Antibody Fv design against a Roadblock/LAMTOR2 domain-containing protein

The target is a Roadblock/LAMTOR2 domain-containing protein from Flavobacteriaceae, and the sequence used may be a single domain of it. The site spans a strand, its flanking loops and parts of two helices.

Target sequence: MQLFFKQFGEDLKKNIPGFIAVTITEVRTGIVYYSQSEDPNYDSELSSSFCVEIVRAKMNSIIATNLKYQKIDTIIINLTSQIHLIDVSDNGKYFIYLTLNDNKNFNLGITKLRLNRYKQEIKLVQQKKK

Starting Fv: VH: QVQLQQSRAELARPGASVKMSCKASGYFFANKRMQWVKQRPGQALEWIGYIDLEILYPKNNQKFKDKATLTADKSSSTAYMQLSSLTSDDSAVYYCARKDVATAYWGQGTTLTVSS VL: DIVLTQSPAILSVTPGDSVSLSCRASQSVYRFFHWYQQRSHESPRLLITYREVLASGIPSRFSGNGSGTDFTLNINSVETEDFGMYFCQQSFSLPRTFGGGTKLEIK

This is the structural model for those sequences.
Amino acid sequence: MQLFFKQFGEDLKKNIPGFIAVTITEVRTGIVYYSQSEDPNYDSELSSSFCVEIVRAKMNSIIATNLKYQKIDTIIINLTSQIHLIDVSDNGKYFIYLTLNDNKNFNLGITKLRLNRYKQEIKLVQQKKK
Amino acid sequence: QVQLQQSRAELARPGASVKMSCKASGYFFANKRMQWVKQRPGQALEWIGYIDLEILYPKNNQKFKDKATLTADKSSSTAYMQLSSLTSDDSAVYYCARKDVATAYWGQGTTLTVSS
Amino acid sequence: DIVLTQSPAILSVTPGDSVSLSCRASQSVYRFFHWYQQRSHESPRLLITYREVLASGIPSRFSGNGSGTDFTLNINSVETEDFGMYFCQQSFSLPRTFGGGTKLEIK
Repeated sequence: MQLFFKQFGEDLKKNIPGFIAVTITEVRTGIVYYSQSEDPNYDSELSSSFCVEIVRAKMNSIIATNLKYQKIDTIIINLTSQIHLIDVSDNGKYFIYLTLNDNKNFNLGITKLRLNRYKQEIKLVQQKKK
Repeated sequence: QVQLQQSRAELARPGASVKMSCKASGYFFANKRMQWVKQRPGQALEWIGYIDLEILYPKNNQKFKDKATLTADKSSSTAYMQLSSLTSDDSAVYYCARKDVATAYWGQGTTLTVSS
Repeated sequence: DIVLTQSPAILSVTPGDSVSLSCRASQSVYRFFHWYQQRSHESPRLLITYREVLASGIPSRFSGNGSGTDFTLNINSVETEDFGMYFCQQSFSLPRTFGGGTKLEIK
């Protein structure tokens, strides 16, 4: 468990251009299980807890519009100078919230591949809570 | 396992400065922020500020901006608070605290007594 | 600064009673609202975080609810270890602020 979060945080910090912050948050409660930030003026935990409302609203939207067997993969929010990524775990119980500065070196595909590795391992962290 | 150990009680004269410490041991999953809180006898808690232990950047309550200076040593996982220009109003118990997931960890408190 | 107003200041009860403690914020703090217990001569202890989430190791007789400005801590069937001070706290805005406290006392 400690090794997973250490690898996760260091990998994203070193390898994602413009990295500002990352969190792992439980969809049901809004509890932040992991947080790392490079910006002292940005409260990534506060921001991540608001993202719960976005994730829940889209999940409800999928049900209400009868998009059977669909689930959220990634939500991308482009701010004026920042990119915010919400990457929901395979079981829908957690999301990775990644914040970065908009920059020409950003590659969505590579970033999603990195996040996909850790989305699977988040399920394993759940199993160990017992 | 997980502990916040604070430095021992301090006795100081008016006008002096004191620096107290809070050492974190054990593993923390989330939140790198060490909070500092003041409590005078029989009174409510008062938020002084926090310092992020990873990037070593403090956020102070404006009320304490000229009173408290928050620093940290990342390698020893220790946060420090320096109180300056002490007066009798600074006599209190000072706590450090850190939230991790749905758990809050509090130090045992450092009592500061300011008397002439 | 966001002012948190707790009521009542003192609440006297018999073990086994169920009680509710109130805290009102001067502006919306959404769900960034927390409850702490402090027994005599002890450090504070987190009871409820994010308005309604039970903290680790806290018995289920404690629960929280509320809106963005009006919050309630509920204690079902008060036990003798529950007597002490209760503080609310908001973490939506800096500076973080605490309520003045409610003393839960026997009788």

All complexes described here are computer models, and every binding outcome is predicted from them rather than measured. Binder residues are marked HC (heavy chain) or LC (light chain) and numbered sequentially along each chain, not by an antibody scheme.

In the starting model, CDR-H1 meets the target's N-terminus and its strand at Y33 and Y34, while CDR-H2 lies against target loop residues P40 and N41. CDR-H3 and CDR-L2 share target I31, and CDR-L1 and CDR-L3 cover the helix around target F50. This design is the initial running best.

Variant 1. HC Y57W enlarges a CDR-H2 aromatic that rests against target P40. Modeling suggests that the binder loses affinity with this substitution, so it is dropped. The variant has no reliable pose from which to read new contacts. Aromatic rings generally pair well with proline, but the larger indole may fit poorly beside this loop.

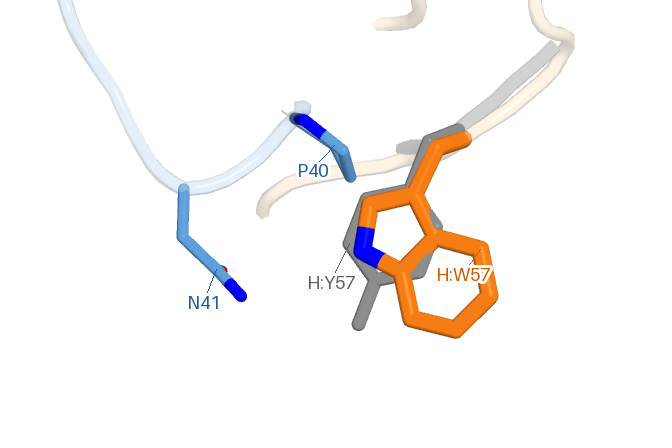
HC Y57W beside target P40 and N41, with the old side chain in gray, the new one in orange and target residues in blue. In every panel, a dashed line is a polar contact in that particular model; a bond that most other predictions lack is treated as absent in the text.

Variant 2. HC V101Y puts a large aromatic in CDR-H3, where valine sits against target I31 and Y33. The predicted effect is a severe impairment of binding, and the starting design stands. The complex cannot be modeled with confidence. One plausible reading is that the space beside the strand accommodates a compact side chain but is too tight for a tyrosine ring.

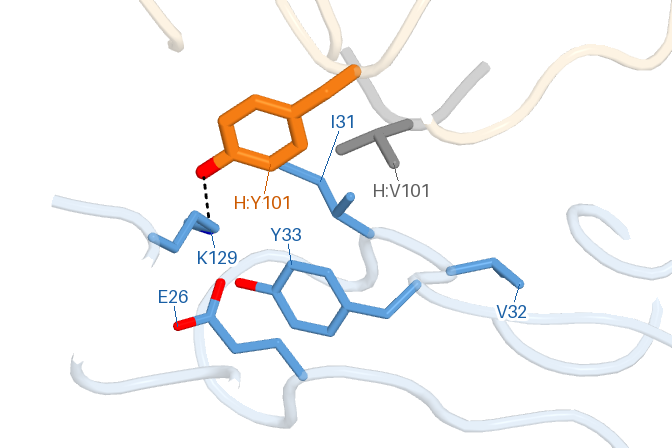
HC V101Y with target E26, I31, V32, Y33 and K129.

Variant 3. HC F29V shrinks a CDR-H1 residue that touches target M1 and F5, while LC R31E reverses the charge of a CDR-L1 residue hydrogen bonded to the backbone of target T29. This variant is predicted to bind far less tightly than the running best, and neither substitution is kept. Its placement on the target is uncertain. Glutamate cannot replace arginine as a hydrogen bond donor, which may contribute, but the two effects cannot be separated.

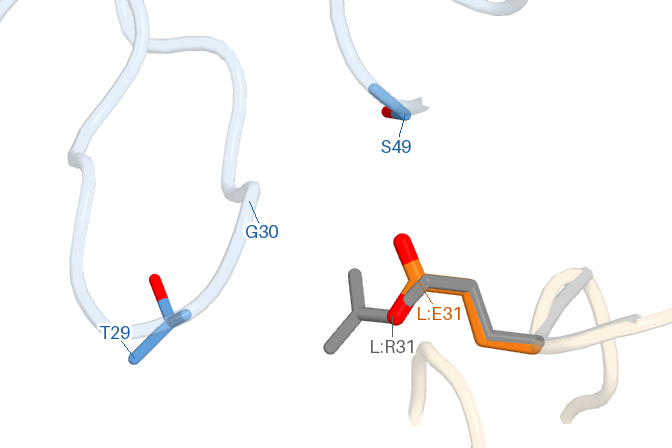
LC R31E near target T29, G30 and S49, with the variant superimposed on the earlier design's pose.

Variant 4. LC R31H, made alone, replaces the same arginine that bonds to the backbone of target T29. The computed consequence for complex formation is a loss, so arginine stays. Again no dependable pose emerges. Histidine is shorter and mostly uncharged, suggesting that this position benefits from arginine's reach, its positive charge or both.

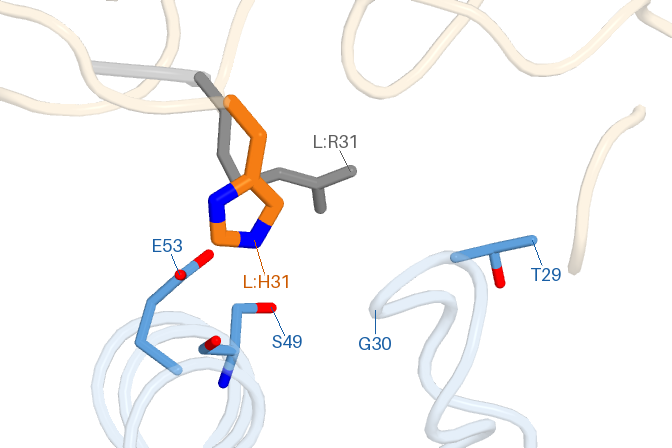
LC R31H with target T29, G30, S49 and E53.

Variant 5. LC F32L exchanges an aromatic for a smaller aliphatic side chain in CDR-L1, where phenylalanine lies on target helix residues L46, S49 and F50. Modeling suggests a large gain in affinity, and the variant becomes the running best. Leucine keeps target L46 and S49 and touches E45 in place of F50. Elsewhere, HC K99 forms a salt bridge with target E45, HC R33 bonds to the backbone of target Y42, and LC Y50 meets target G30, while HC N31 loses a hydrogen bond to target E45. The smaller hydrophobe probably lets both chains settle more favorably around the helix.

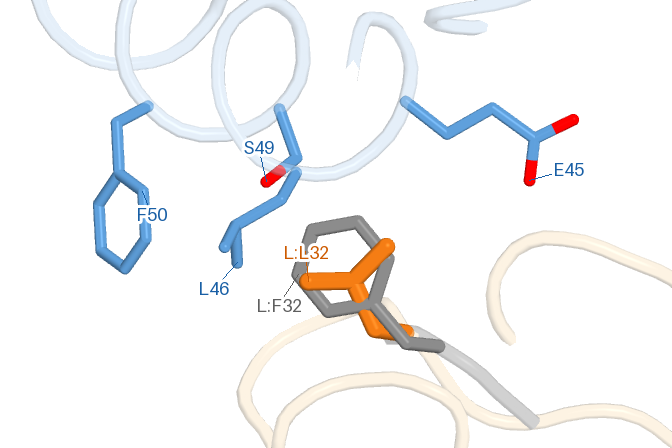
LC F32L against target E45, L46, S49 and F50.

Variant 6. HC Y27Q and HC R33I both alter CDR-H1. The tyrosine leans on target Q2, and the arginine makes a salt bridge with target D43 and a hydrogen bond to the backbone of target Y42. The prediction is impaired binding, and the pair is discarded. Glutamine only grazes target Q2, and isoleucine makes no lasting contact. Leaving an acidic loop without its polar partner is a likely cost, although the lost tyrosine packing may also matter.

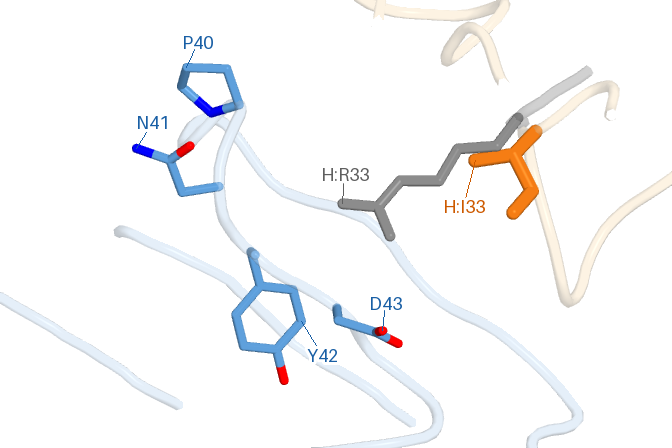
HC R33I beside the target loop from P40 to D43.

Variant 7. HC F29S places a small polar residue where phenylalanine contacts target M1, Q2 and F5. The variant is predicted to bind more tightly than the running best and takes its place, carrying LC F32L along. Serine still touches target F5, hydrogen bonds to the backbone of target Y33, and pairs its own backbone with that of target S35. Removing the ring seems to let CDR-H1 lie along the strand, where the new hydrogen bonds may outweigh the packing given up.

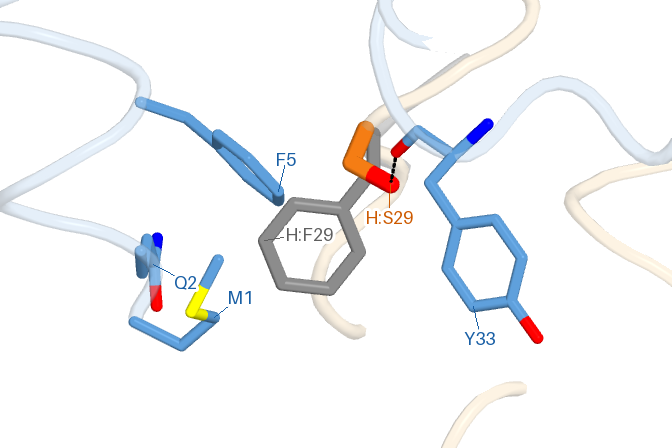
HC F29S with target M1, Q2, F5 and Y33.

Variant 8. HC R33H replaces the arginine that engages target Y42 and D43, and HC Y57K replaces the tyrosine on target P40. Together they make essentially no difference to predicted complex formation, and the running best is unchanged. Histidine bonds to the backbone of target P40 and touches N41, while lysine maintains the proline contact. HC Y50 gains a hydrogen bond to target N41, HC D52 meets target P40, and HC I55 meets target D39. HC K59 loses its bond to target N41, and HC V101 leaves target I31. The rearranged loop contacts may compensate for the missing salt bridge.

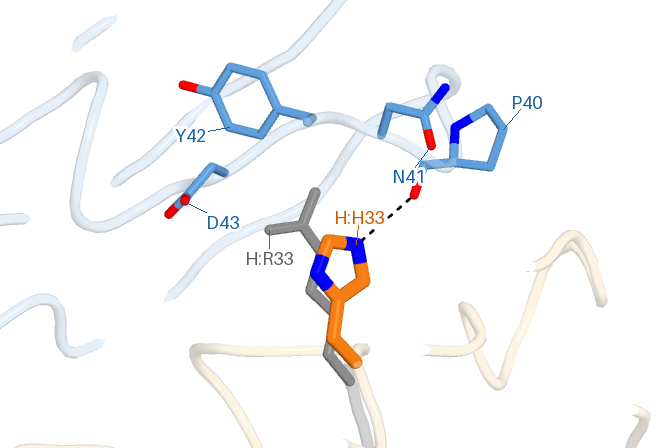
HC R33H with target P40, N41, Y42 and D43.

Variant 9. HC A30N adds size and polarity to a CDR-H1 residue nestled against target V32, Y33 and Y34. In the model the binder loses affinity, so alanine is retained. Asparagine touches the same residues and adds a hydrogen bond to the backbone of target V32. However, HC S29 loses its backbone pairing with target S35, and HC R33 loses its packing against target D43. The extra bulk probably displaces CDR-H1, costing more than the new bond returns.

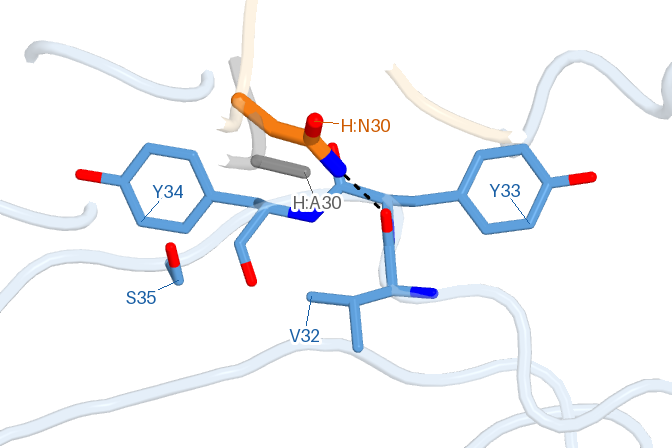
HC A30N beside target V32, Y33, Y34 and S35.

Variant 10. HC I55F introduces a ring in CDR-H2 where isoleucine contacts target E38 and P40, and HC A102G removes a CDR-H3 methyl group that touches target I31. The models point to improved binding, and both substitutions join the running best. Phenylalanine covers the same residues as isoleucine, whereas glycine only brushes target I31, which also loses its contacts with HC V101 and LC V53. The ring may suit the proline better, or glycine may relax CDR-H3, but the contacts do not show which substitution is responsible.

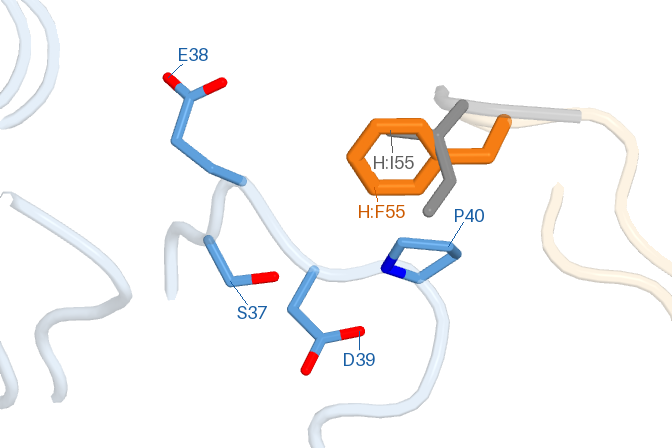
HC I55F against target S37, E38, D39 and P40.

Variant 11. HC D52N neutralizes a CDR-H2 residue that scarcely reaches target P40, and HC V101A trims the valine now lying against target Y33 and Q127. This variant is expected to bind about as tightly as the running best and is not carried forward. Asparagine bonds to the backbone of target P40, and alanine retains target Y33. Hydrogen bonds from HC A30 to target S44 and from HC K32 to target Q36 disappear, as does the packing of LC R31 against target S49. Gains and losses may roughly cancel.

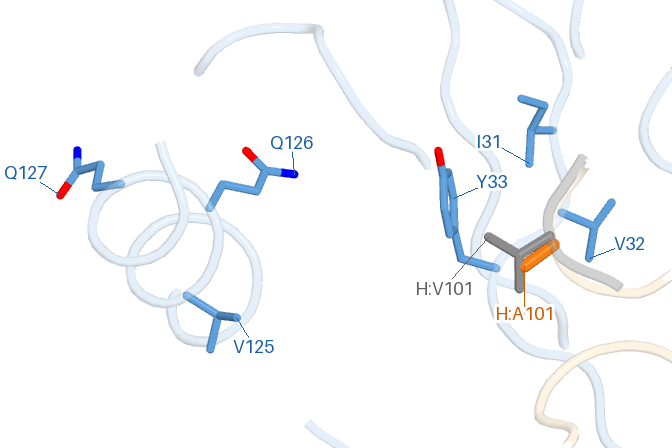
HC V101A with target I31 to Y33 and V125 to Q127.

Variant 12. HC N31Y enlarges a CDR-H1 residue that by now has no stable target contact, and LC F92Q replaces a CDR-L3 ring resting on target L46 and F50. The computed result for complex formation is a large loss, and both are dropped. Tyrosine contacts target V32 and E45 and bonds to the V32 backbone, but glutamine finds no consistent partner. HC S29 loses its contacts with target F5 and S35, and HC A30 comes away from target Y33. Uncovering the hydrophobic helix face and disturbing CDR-H1 could each contribute.

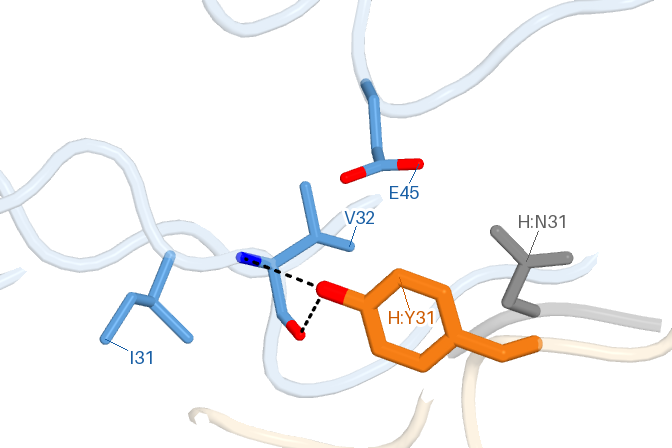
HC N31Y near target I31, V32 and E45.

Variant 13. HC F55Y adds a hydroxyl to the ring lying on target E38 and P40. Modeling suggests that the binder keeps about the same affinity, and phenylalanine remains in the running best. Tyrosine preserves the packing and adds a hydrogen bond to the backbone of target S37. That bond may do little more than repay the cost of taking the hydroxyl out of water.

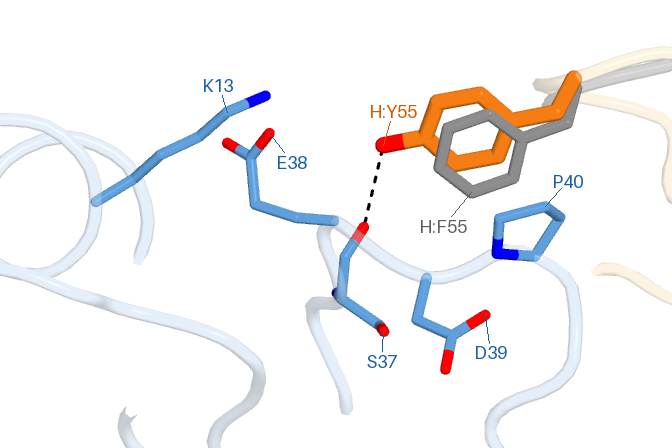
HC F55Y with target K13 and S37 to P40.

Variant 14. HC Y105N shortens a CDR-H3 residue that hydrogen bonds to target Q127. Binding is predicted to suffer, so tyrosine is kept. Asparagine has no persistent contact with the target. HC R33 gains a bond to the backbone of target P40 but loses packing against target D43, and the HC A30 backbone loses its bond to target S44. Asparagine is probably too short to reach the target's C-terminal stretch.

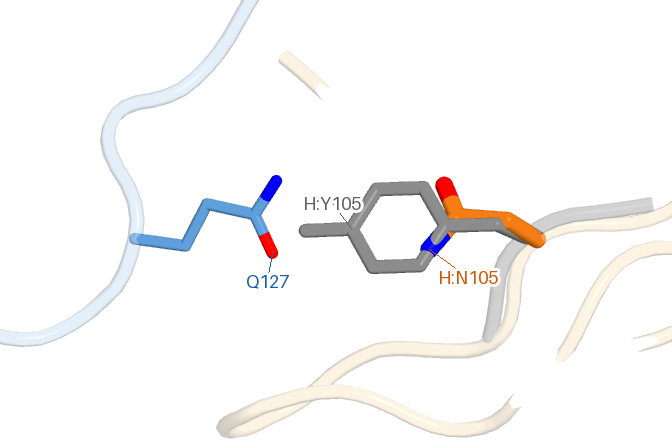
HC Y105N and target Q127.

Variant 15. HC A30G removes the methyl group from the alanine that fits against target V32, Y33 and Y34 and bonds through its backbone to target S44. The modeled consequence is a loss of affinity, and the substitution is not adopted. Glycine makes only glancing contact with target Y33 and S35. HC K32 loses its hydrogen bond to target Q36, although HC F55 gains contact with target D39. The methyl likely fills a small space and helps hold the loop in shape.

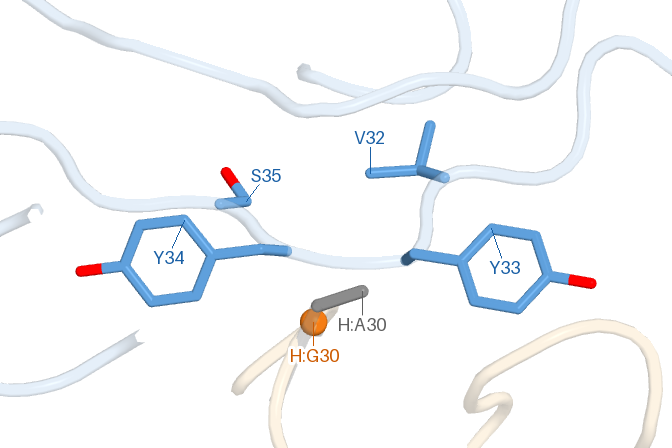
HC A30G beside target V32, Y33, Y34 and S35.

The best design overall is variant 10, which carries LC F32L, HC F29S, HC I55F and HC A102G. It is predicted to bind far better than the starting Fv, and its interface is modeled with confidence.

Final Fv: VH: QVQLQQSRAELARPGASVKMSCKASGYFSANKRMQWVKQRPGQALEWIGYIDLEFLYPKNNQKFKDKATLTADKSSSTAYMQLSSLTSDDSAVYYCARKDVGTAYWGQGTTLTVSS VL: DIVLTQSPAILSVTPGDSVSLSCRASQSVYRLFHWYQQRSHESPRLLITYREVLASGIPSRFSGNGSGTDFTLNINSVETEDFGMYFCQQSFSLPRTFGGGTKLEIK

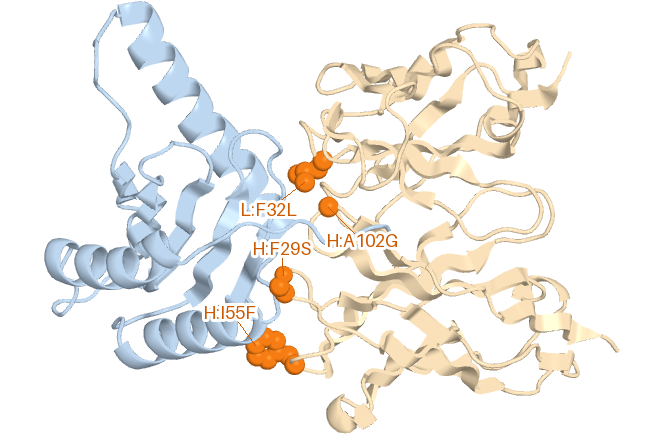
The whole final complex, with the target in pale blue, the binder in pale orange and side chains that differ from the start as orange spheres.

Along the target strand, the predictions favor small CDR-H1 side chains: serine at HC 29, which permits backbone pairing, and alanine at HC 30, where both glycine and asparagine fare worse. On the helix around target L46 they favor leucine over phenylalanine at LC 32, with LC Y30 and LC F92 covering target F50 and HC K99 pairing with target E45. Arginine at LC 31 is preferred to histidine, and in the final model it reaches both the target T29 backbone and target E53, despite the nearby positive charge of target R56.

The target loop from E38 to D43 appears to suit phenylalanine or tyrosine at HC 55 and a hydrogen bonding side chain at HC 33, although HC I55F and the HC 33 substitutions occur only in pairs. Tyrosine at HC 105 supplies the reach to target Q127. The predictions argue against tyrosine at HC 101, tryptophan at HC 57, and added hydrogen bonds that come at the expense of CDR-H1's fit along the strand.